# Reading a nanobody interface with an antibiotic biosynthesis monooxygenase

The starting design is a 121-residue nanobody that lies along a strand and against neighbouring helices of its target, an antibiotic biosynthesis monooxygenase from Hyphomicrobiales.

Target sequence: MIVSLIATLMAHPETREELFRLLVDQVGPTRAEHGCIDYNLHIDASDPCVFVFYENWESQADLDAHMKMPHLEPLLSQIDRLLAKPIEMWRLQPAELAATG

Starting design: DVQLVESGGGLVQPGGSLRLSCAASGFTFSSYWHGWFRQAPGKEREFIGTISHRGNIKWYAVSEKGRFTISRDNSKNTLYLQMNSLRPEDTAVYYCARLPDFINEDAVDYWGQGTLVTVSS

A model of the two together, with the target as the first chain:
């Protein structure tokens, strides 16, 4: 079953550029992982310190494996310093659409 | 022996708030992810959310977005669930869980005994 999620990361103003570089650097390697369908980085339209990933994975097992990948280590090893608050991830499910679609 | 003991359940009115606690013992609490799940009468157990071993990553079911907050205090070996804006459909037994990985009900390796929350006039 496809796993869809939003992950939100908020930097401090002084760590914003460093966090952004680290997030950009993991996009390519993550998109190459088994089971990665979408891995799209966004910047909040009003707050440049807020970054949002929209992600789709073929399975929960693929997402679990992603969380253990070595290319995340530069980010994860520094995340307490870089972030103003914990990463928040939200599991999504398809909305039930009437016959429109 | 690994133990997870939930507390803080009880009767609360709709719109109210409640804070659940889960006291952990018999293992290194700070080395594991933990989570909250619930089971309403006649329903399957439902994922609420999980929190990483240091609390720097939180994962939530979208249905609880904005109403429930998971936190932990590793110095007290305690996991918390703050529940706000409670509704009658939140009535359930709430379970604390230990996980070796970040999220997956099938990956839970220890469950608490549960604490009953009743949301009713």

All structures and outcomes here are computed predictions about the interface, not measurements. Numbering runs sequentially along each chain rather than following an antibody scheme.

The binder's CDR2 loop and adjoining framework pair with the target strand: Asn56, Lys58, Tyr60 and Val62 form backbone hydrogen bonds along target Ile87, Met89 and Arg91. Binder Arg54 makes a salt bridge with target Asp80. In the binder's CDR3, Phe102 and Asn104 rest against a target helix, while Asp101 pairs with target Lys68.

## CDR3 against the helix

The first design combines Trp33Pro and Ile103Leu, and is predicted to bind better than the start. Position 33, in CDR1, has no stable contact either way. Ile103 only grazes the target, whereas Leu103 makes a backbone hydrogen bond to target Gln60 and settles against target Leu63, Met67 and Met89, as binder Trp59 leaves that leucine. Leucine's shape probably suits this hydrophobic patch, though the edits cannot be credited separately. Both carry forward into the running best.

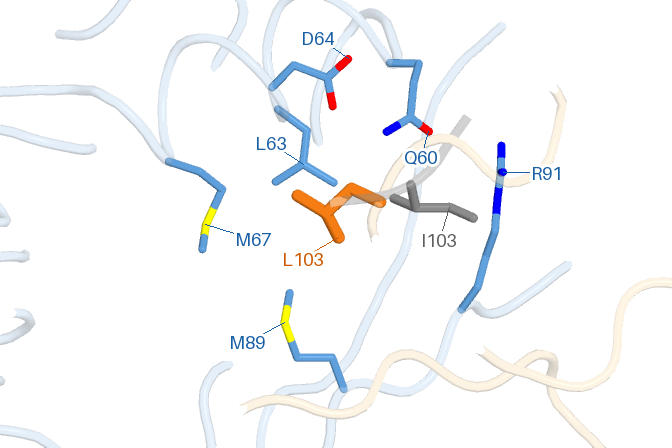
Ile103Leu, with the old side chain gray, the new one orange, and target residues including Gln60, Leu63, Met67 and Met89 blue. Throughout, dashed lines are the polar contacts of just the one model drawn; the text counts only contacts that most of the models share.

Against the target, Phe102Leu makes for a better predicted binder, and it is kept. Phe102 by now only brushes target Met67 and Met89, and Leu102 has no lasting contact. The gains lie elsewhere: binder Asn56 and Ile57 reach target Ile79, and binder Trp59 meets target Trp90. The smaller side chain may let CDR2 seat more closely.

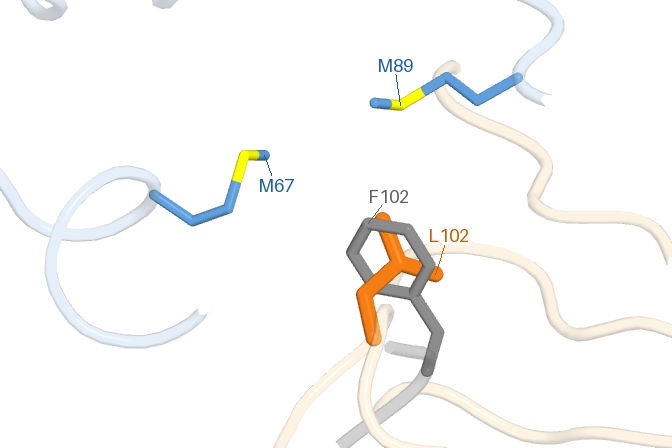
Phe102Leu beside target Met67 and Met89.

## The CDR2 loop and the hydrophobic patch

Once Gly55Phe is introduced, the binder is expected to become far weaker. Glycine skims target Pro86, while phenylalanine lies against target Leu76 and Ile79. However, binder Arg54 trades target Asp80 for Glu73, and binder Asn56 loses both target Ile79 and its backbone bond to target Ile87. The ring seems to gain contact by displacing the loop.

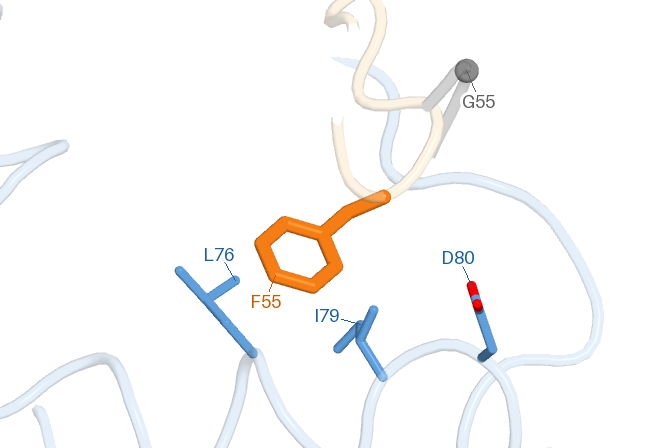
Gly55Phe near target Leu76, Ile79 and Asp80, with the old binder laid onto the new pose.

Per the model, binding after Pro100Lys and Leu103Phe moves sharply downward from the running best. Neither residue at position 100 holds the target. Phe103 keeps target Met67 and Met89 but loses Leu63 and the Gln60 bond, and the recent CDR2 gains disappear. The ring may fit poorly, or removing proline may loosen CDR3.

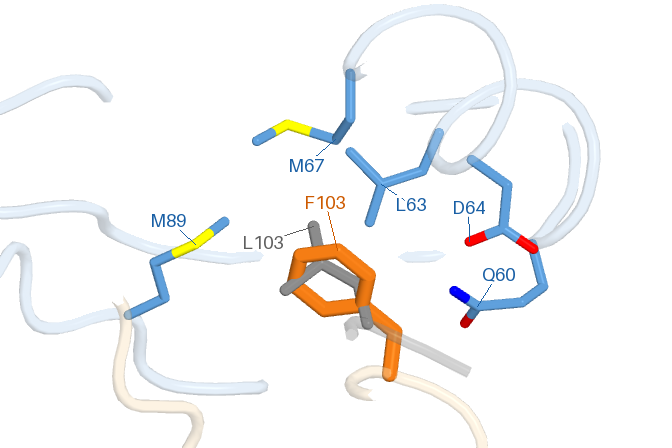
Leu103Phe among target Gln60, Leu63, Asp64, Met67 and Met89.

Next to the running best, the Leu103Lys variant is predicted to bind far worse. Lysine forms a salt bridge with target Asp64 but gives up all of leucine's contacts, and CDR2 again loses its packing against target Ile79 and Trp90. A charge pair apparently cannot repay leaving the hydrophobic patch uncovered.

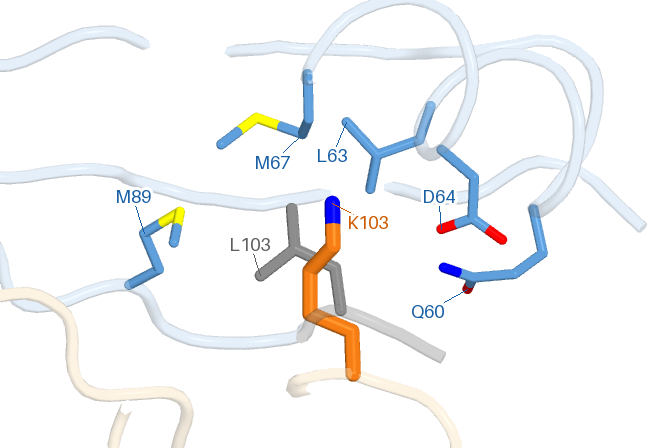
Leu103Lys with target Gln60, Leu63, Asp64, Met67 and Met89.

Lys58Val makes for a worse binder in the model. The backbone bonds to target Ile87 and Met89 survive, but the contact with target Pro86 goes, plausibly because valine is too short. Farther away, CDR3 loses the salt bridge to target Lys68, and binder Asn104 releases target Gln60 and Asp64.

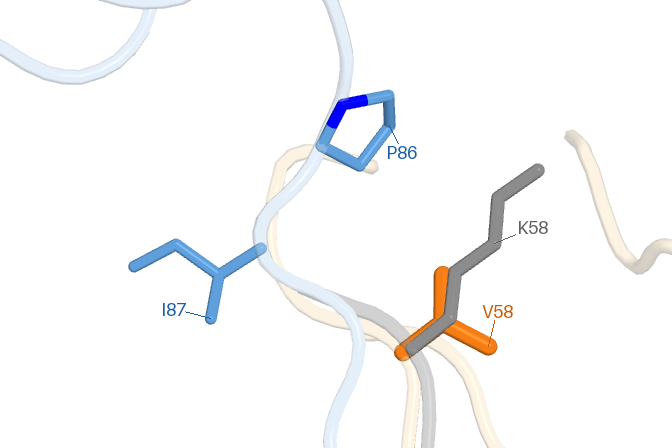
Lys58Val beside target Pro86 and Ile87.

With Gly55His and Leu103Tyr introduced, predicted binding becomes much weaker. His55 touches target Ile79 and hydrogen-bonds to target Asp80, but binder Arg54 and Asn56 both lose that aspartate. Tyr103 retains leucine's contacts except target Leu63. Either edit could be responsible.

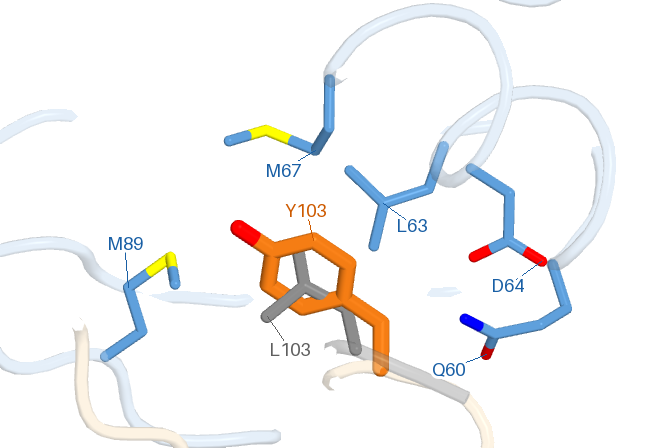
Leu103Tyr among target Gln60, Leu63, Asp64, Met67 and Met89.

Computed binding moves downward after Ile57Leu. Both side chains lie against target Ile87 and Met89, but only isoleucine also reaches target Ile79. Its branch near the backbone seems to help span the target's strand and helix, so even isomers are not interchangeable.

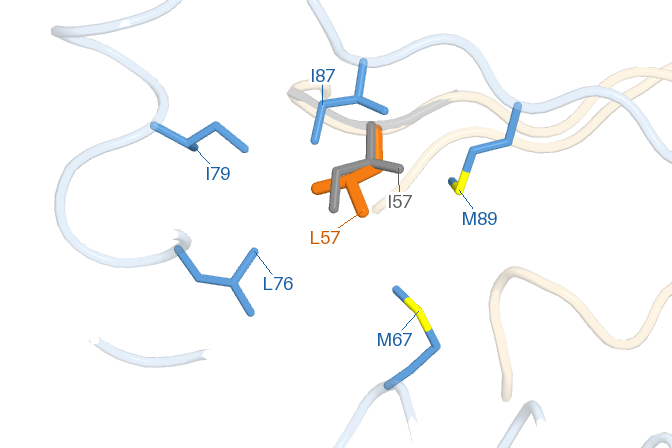
Ile57Leu with target Met67, Leu76, Ile79, Ile87 and Met89.

Compared with the running best, the Gly55Met variant binds far worse in the prediction. Methionine replaces glycine's faint touch on target Pro86 with no stable contact, and binder Ile57 loses target Ile79. Since every design replacing Gly55 fares badly, the loop may need glycine's small size or unusual backbone freedom.

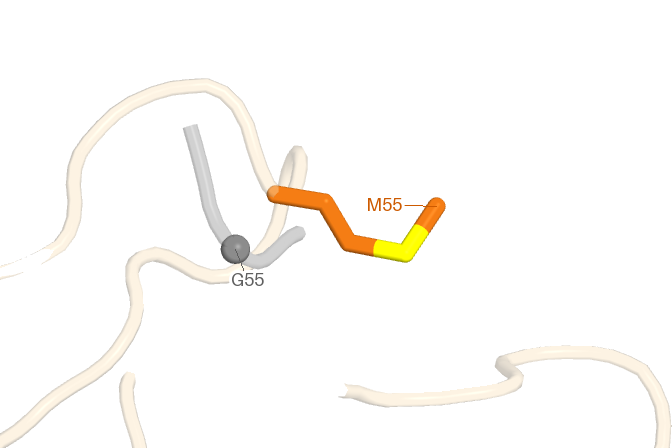
Gly55Met, with no target residue close enough to draw.

## The helix and its charged rim

Asp101Leu makes for a far worse predicted binder. Aspartate sits near the like-charged target Asp64 but pairs with target Lys68, which leucine cannot do. The variant cannot be placed reliably on the target, so blaming the missing salt bridge remains an inference.

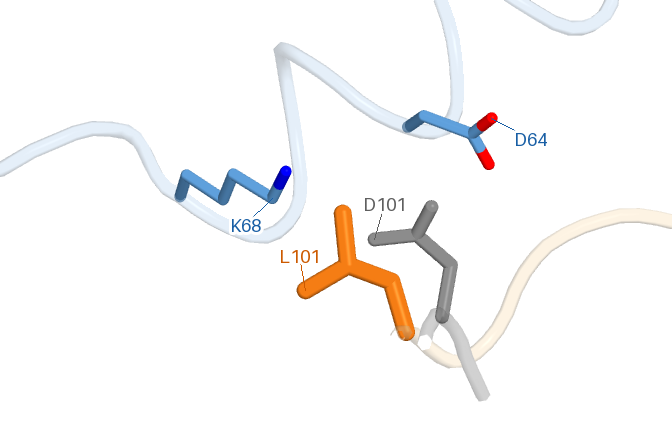
Asp101Leu near target Asp64 and Lys68, with the variant laid onto the earlier design's pose.

Once Leu103Trp is introduced, the modelled binder becomes far weaker. Tryptophan keeps target Gln60, Met67 and Met89 but, like the other aromatics, misses target Leu63. Binder Trp59, Asp101 and Asn104 also lose target Trp90, Lys68 and Asp64, respectively, suggesting that the bulk disturbs the surrounding fit.

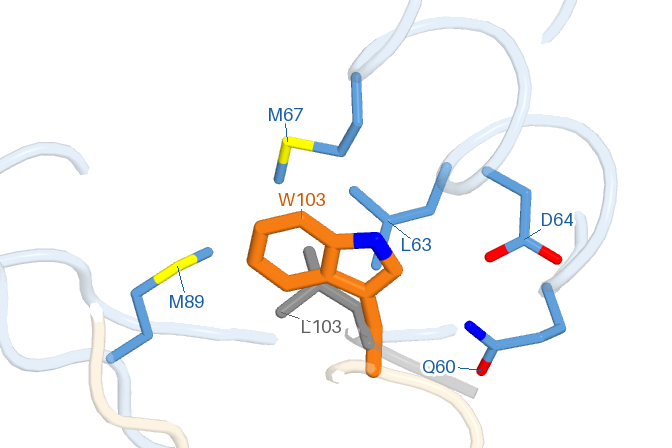
Leu103Trp among target Gln60, Leu63, Asp64, Met67 and Met89.

Per the model, binding moves upward after Asp101Glu, and this design becomes the running best. Glutamate still pairs with target Lys68 and still lies near target Asp64. Its extra carbon may ease the salt bridge's geometry, but the contacts alone do not explain the gain.

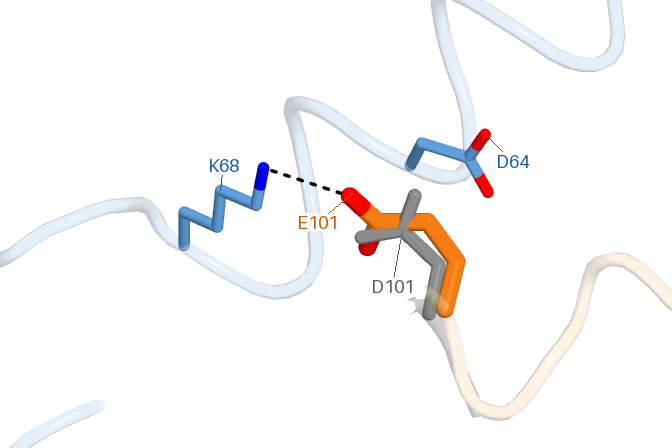
Asp101Glu beside target Asp64 and Lys68.

## The paired strand and its surroundings

Next to the running best, the Lys58Arg variant is predicted to bind worse. Arginine preserves lysine's contacts and adds a salt bridge to target Glu88, while binder Glu105 stops packing against target Arg91. The cause is unclear, but exposed salt bridges often contribute little because water competes for both charges.

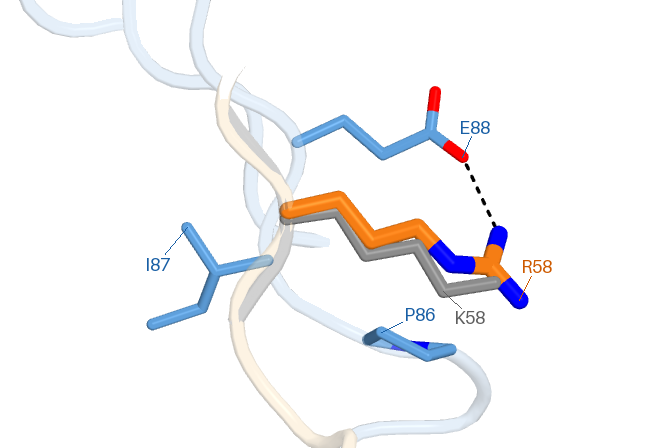
Lys58Arg with target Pro86, Ile87 and Glu88.

Together, Asn56Ser and Ile57Asp make for a far worse predicted binder. Before the edits, Asn56 hydrogen-bonds to target Asp80 and Ile87, and Ile57 nestles among target Ile79, Ile87 and Met89. Afterwards, the model finds no trustworthy arrangement. Burying aspartate among hydrophobic groups is probably costly, though shortening residue 56 may also matter.

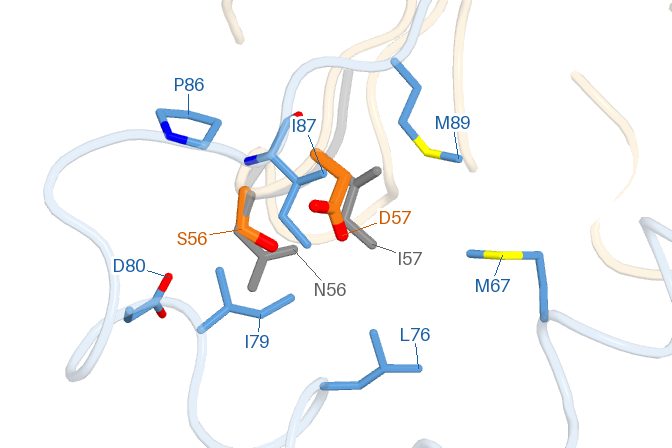
Asn56Ser and Ile57Asp near target Ile79, Asp80, Ile87 and Met89, with the variant laid onto the earlier design's pose.

With Lys58Leu and Ala107Ser introduced, predicted binding is neither appreciably tighter nor weaker, and neither edit is kept. Leu58 preserves the strand pairing and the contact with target Pro86, while position 107 has no steady partner before or after. Lysine's charge therefore looks dispensable.

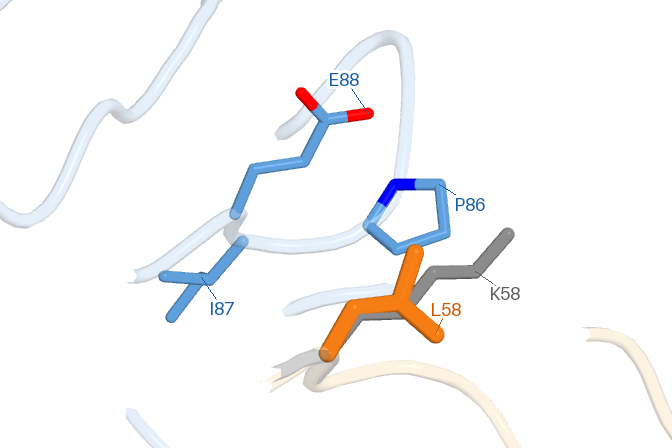
Lys58Leu beside target Pro86, Ile87 and Glu88.

After Ala107Ser alone, computed binding stays about level, and the running best stands. Neither alanine nor serine engages the target. This makes it unlikely that the serine masks a substantial effect of Lys58Leu in the previous design.

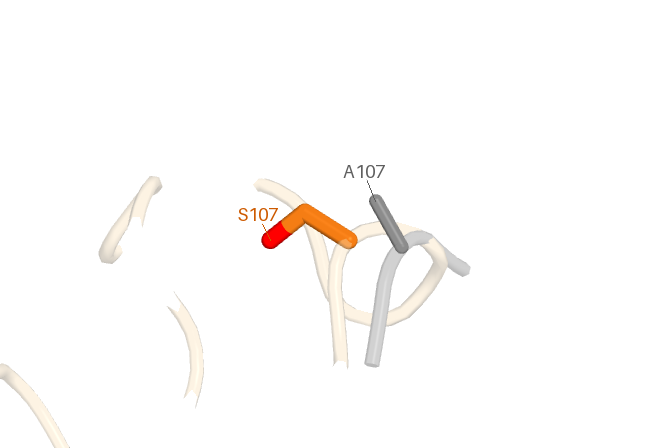
Ala107Ser, with no target residue near enough to draw.

Relative to the running best, the Glu101Trp variant is expected to bind far worse. Tryptophan hydrogen-bonds to target Asp64 and leans on it and target Met67, but forfeits the salt bridge to target Lys68. CDR2 also loses packing against target Ile79 and Trp90. As with Asp101Leu, the negative charge appears hard to replace.

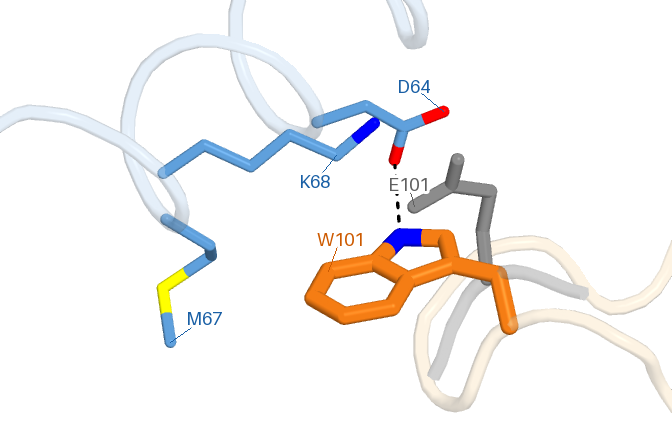
Glu101Trp with target Asp64, Met67 and Lys68.

Asn56Phe with Ile57Phe makes for a far worse binder in the model. Phe56 keeps its backbone pairing but no longer hydrogen-bonds to target Asp80, while Phe57 adds target Met67 and Leu76 to isoleucine's contacts. Binder Arg54 loses its salt bridge, Val62 its contact with target Leu92, and Asn104 its bond to target Asp64. The rings may gain local packing at the expense of the wider fit.

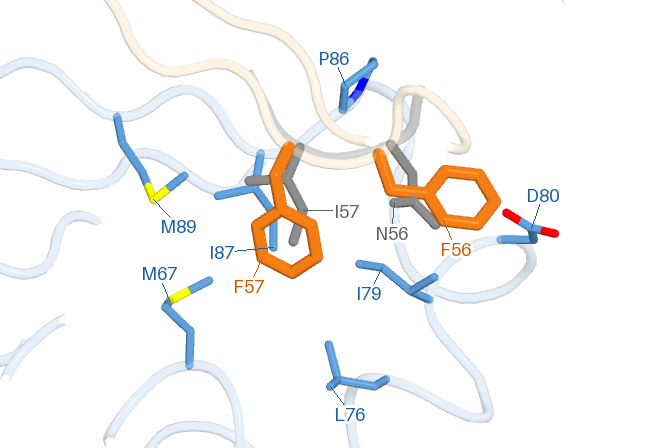
Asn56Phe and Ile57Phe among target Met67, Leu76, Ile79, Asp80, Ile87 and Met89.

## The whole interface

The best design overall carries Trp33Pro, Asp101Glu, Phe102Leu and Ile103Leu. It is predicted to bind far better than the start, with a confidently modelled interface.

Final design: DVQLVESGGGLVQPGGSLRLSCAASGFTFSSYPHGWFRQAPGKEREFIGTISHRGNIKWYAVSEKGRFTISRDNSKNTLYLQMNSLRPEDTAVYYCARLPELLNEDAVDYWGQGTLVTVSS

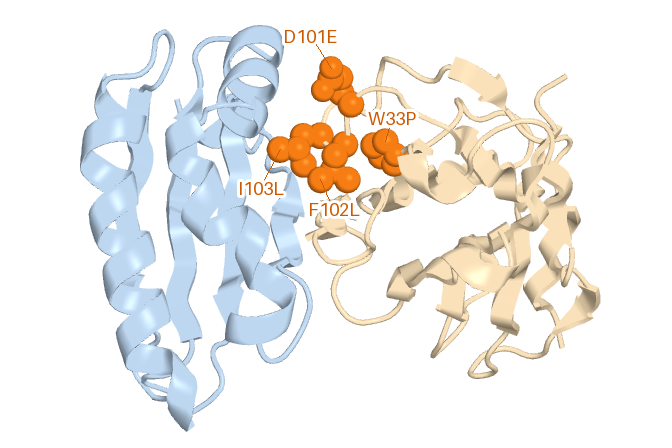
The final complex, with the target pale blue, the binder pale orange and the side chains that differ from the start as orange spheres.

The predictions favor a binder that pairs its backbone with the target strand through positions 56, 58 and 60. Around that pairing, they favor Arg54 and Asn56 holding target Asp80, glycine at 55, and isoleucine at 57 reaching target Ile79. Binder Trp59, never varied, rests across the target's strands. At 58, lysine or leucine against target Pro86 serves about equally, while valine and arginine fare worse.

In CDR3, they favor an acid at 101, preferably glutamate, facing target Lys68, leucine over phenylalanine at 102, and leucine at 103 covering target Leu63, Met67 and Met89. They argue against bulk at 55, charge at 57 or 103, and aromatic rings at 56, 57, 101 or 103, although the warnings for 56 and 57 rest on paired edits. New contacts tend not to improve predicted binding when they displace these existing ones.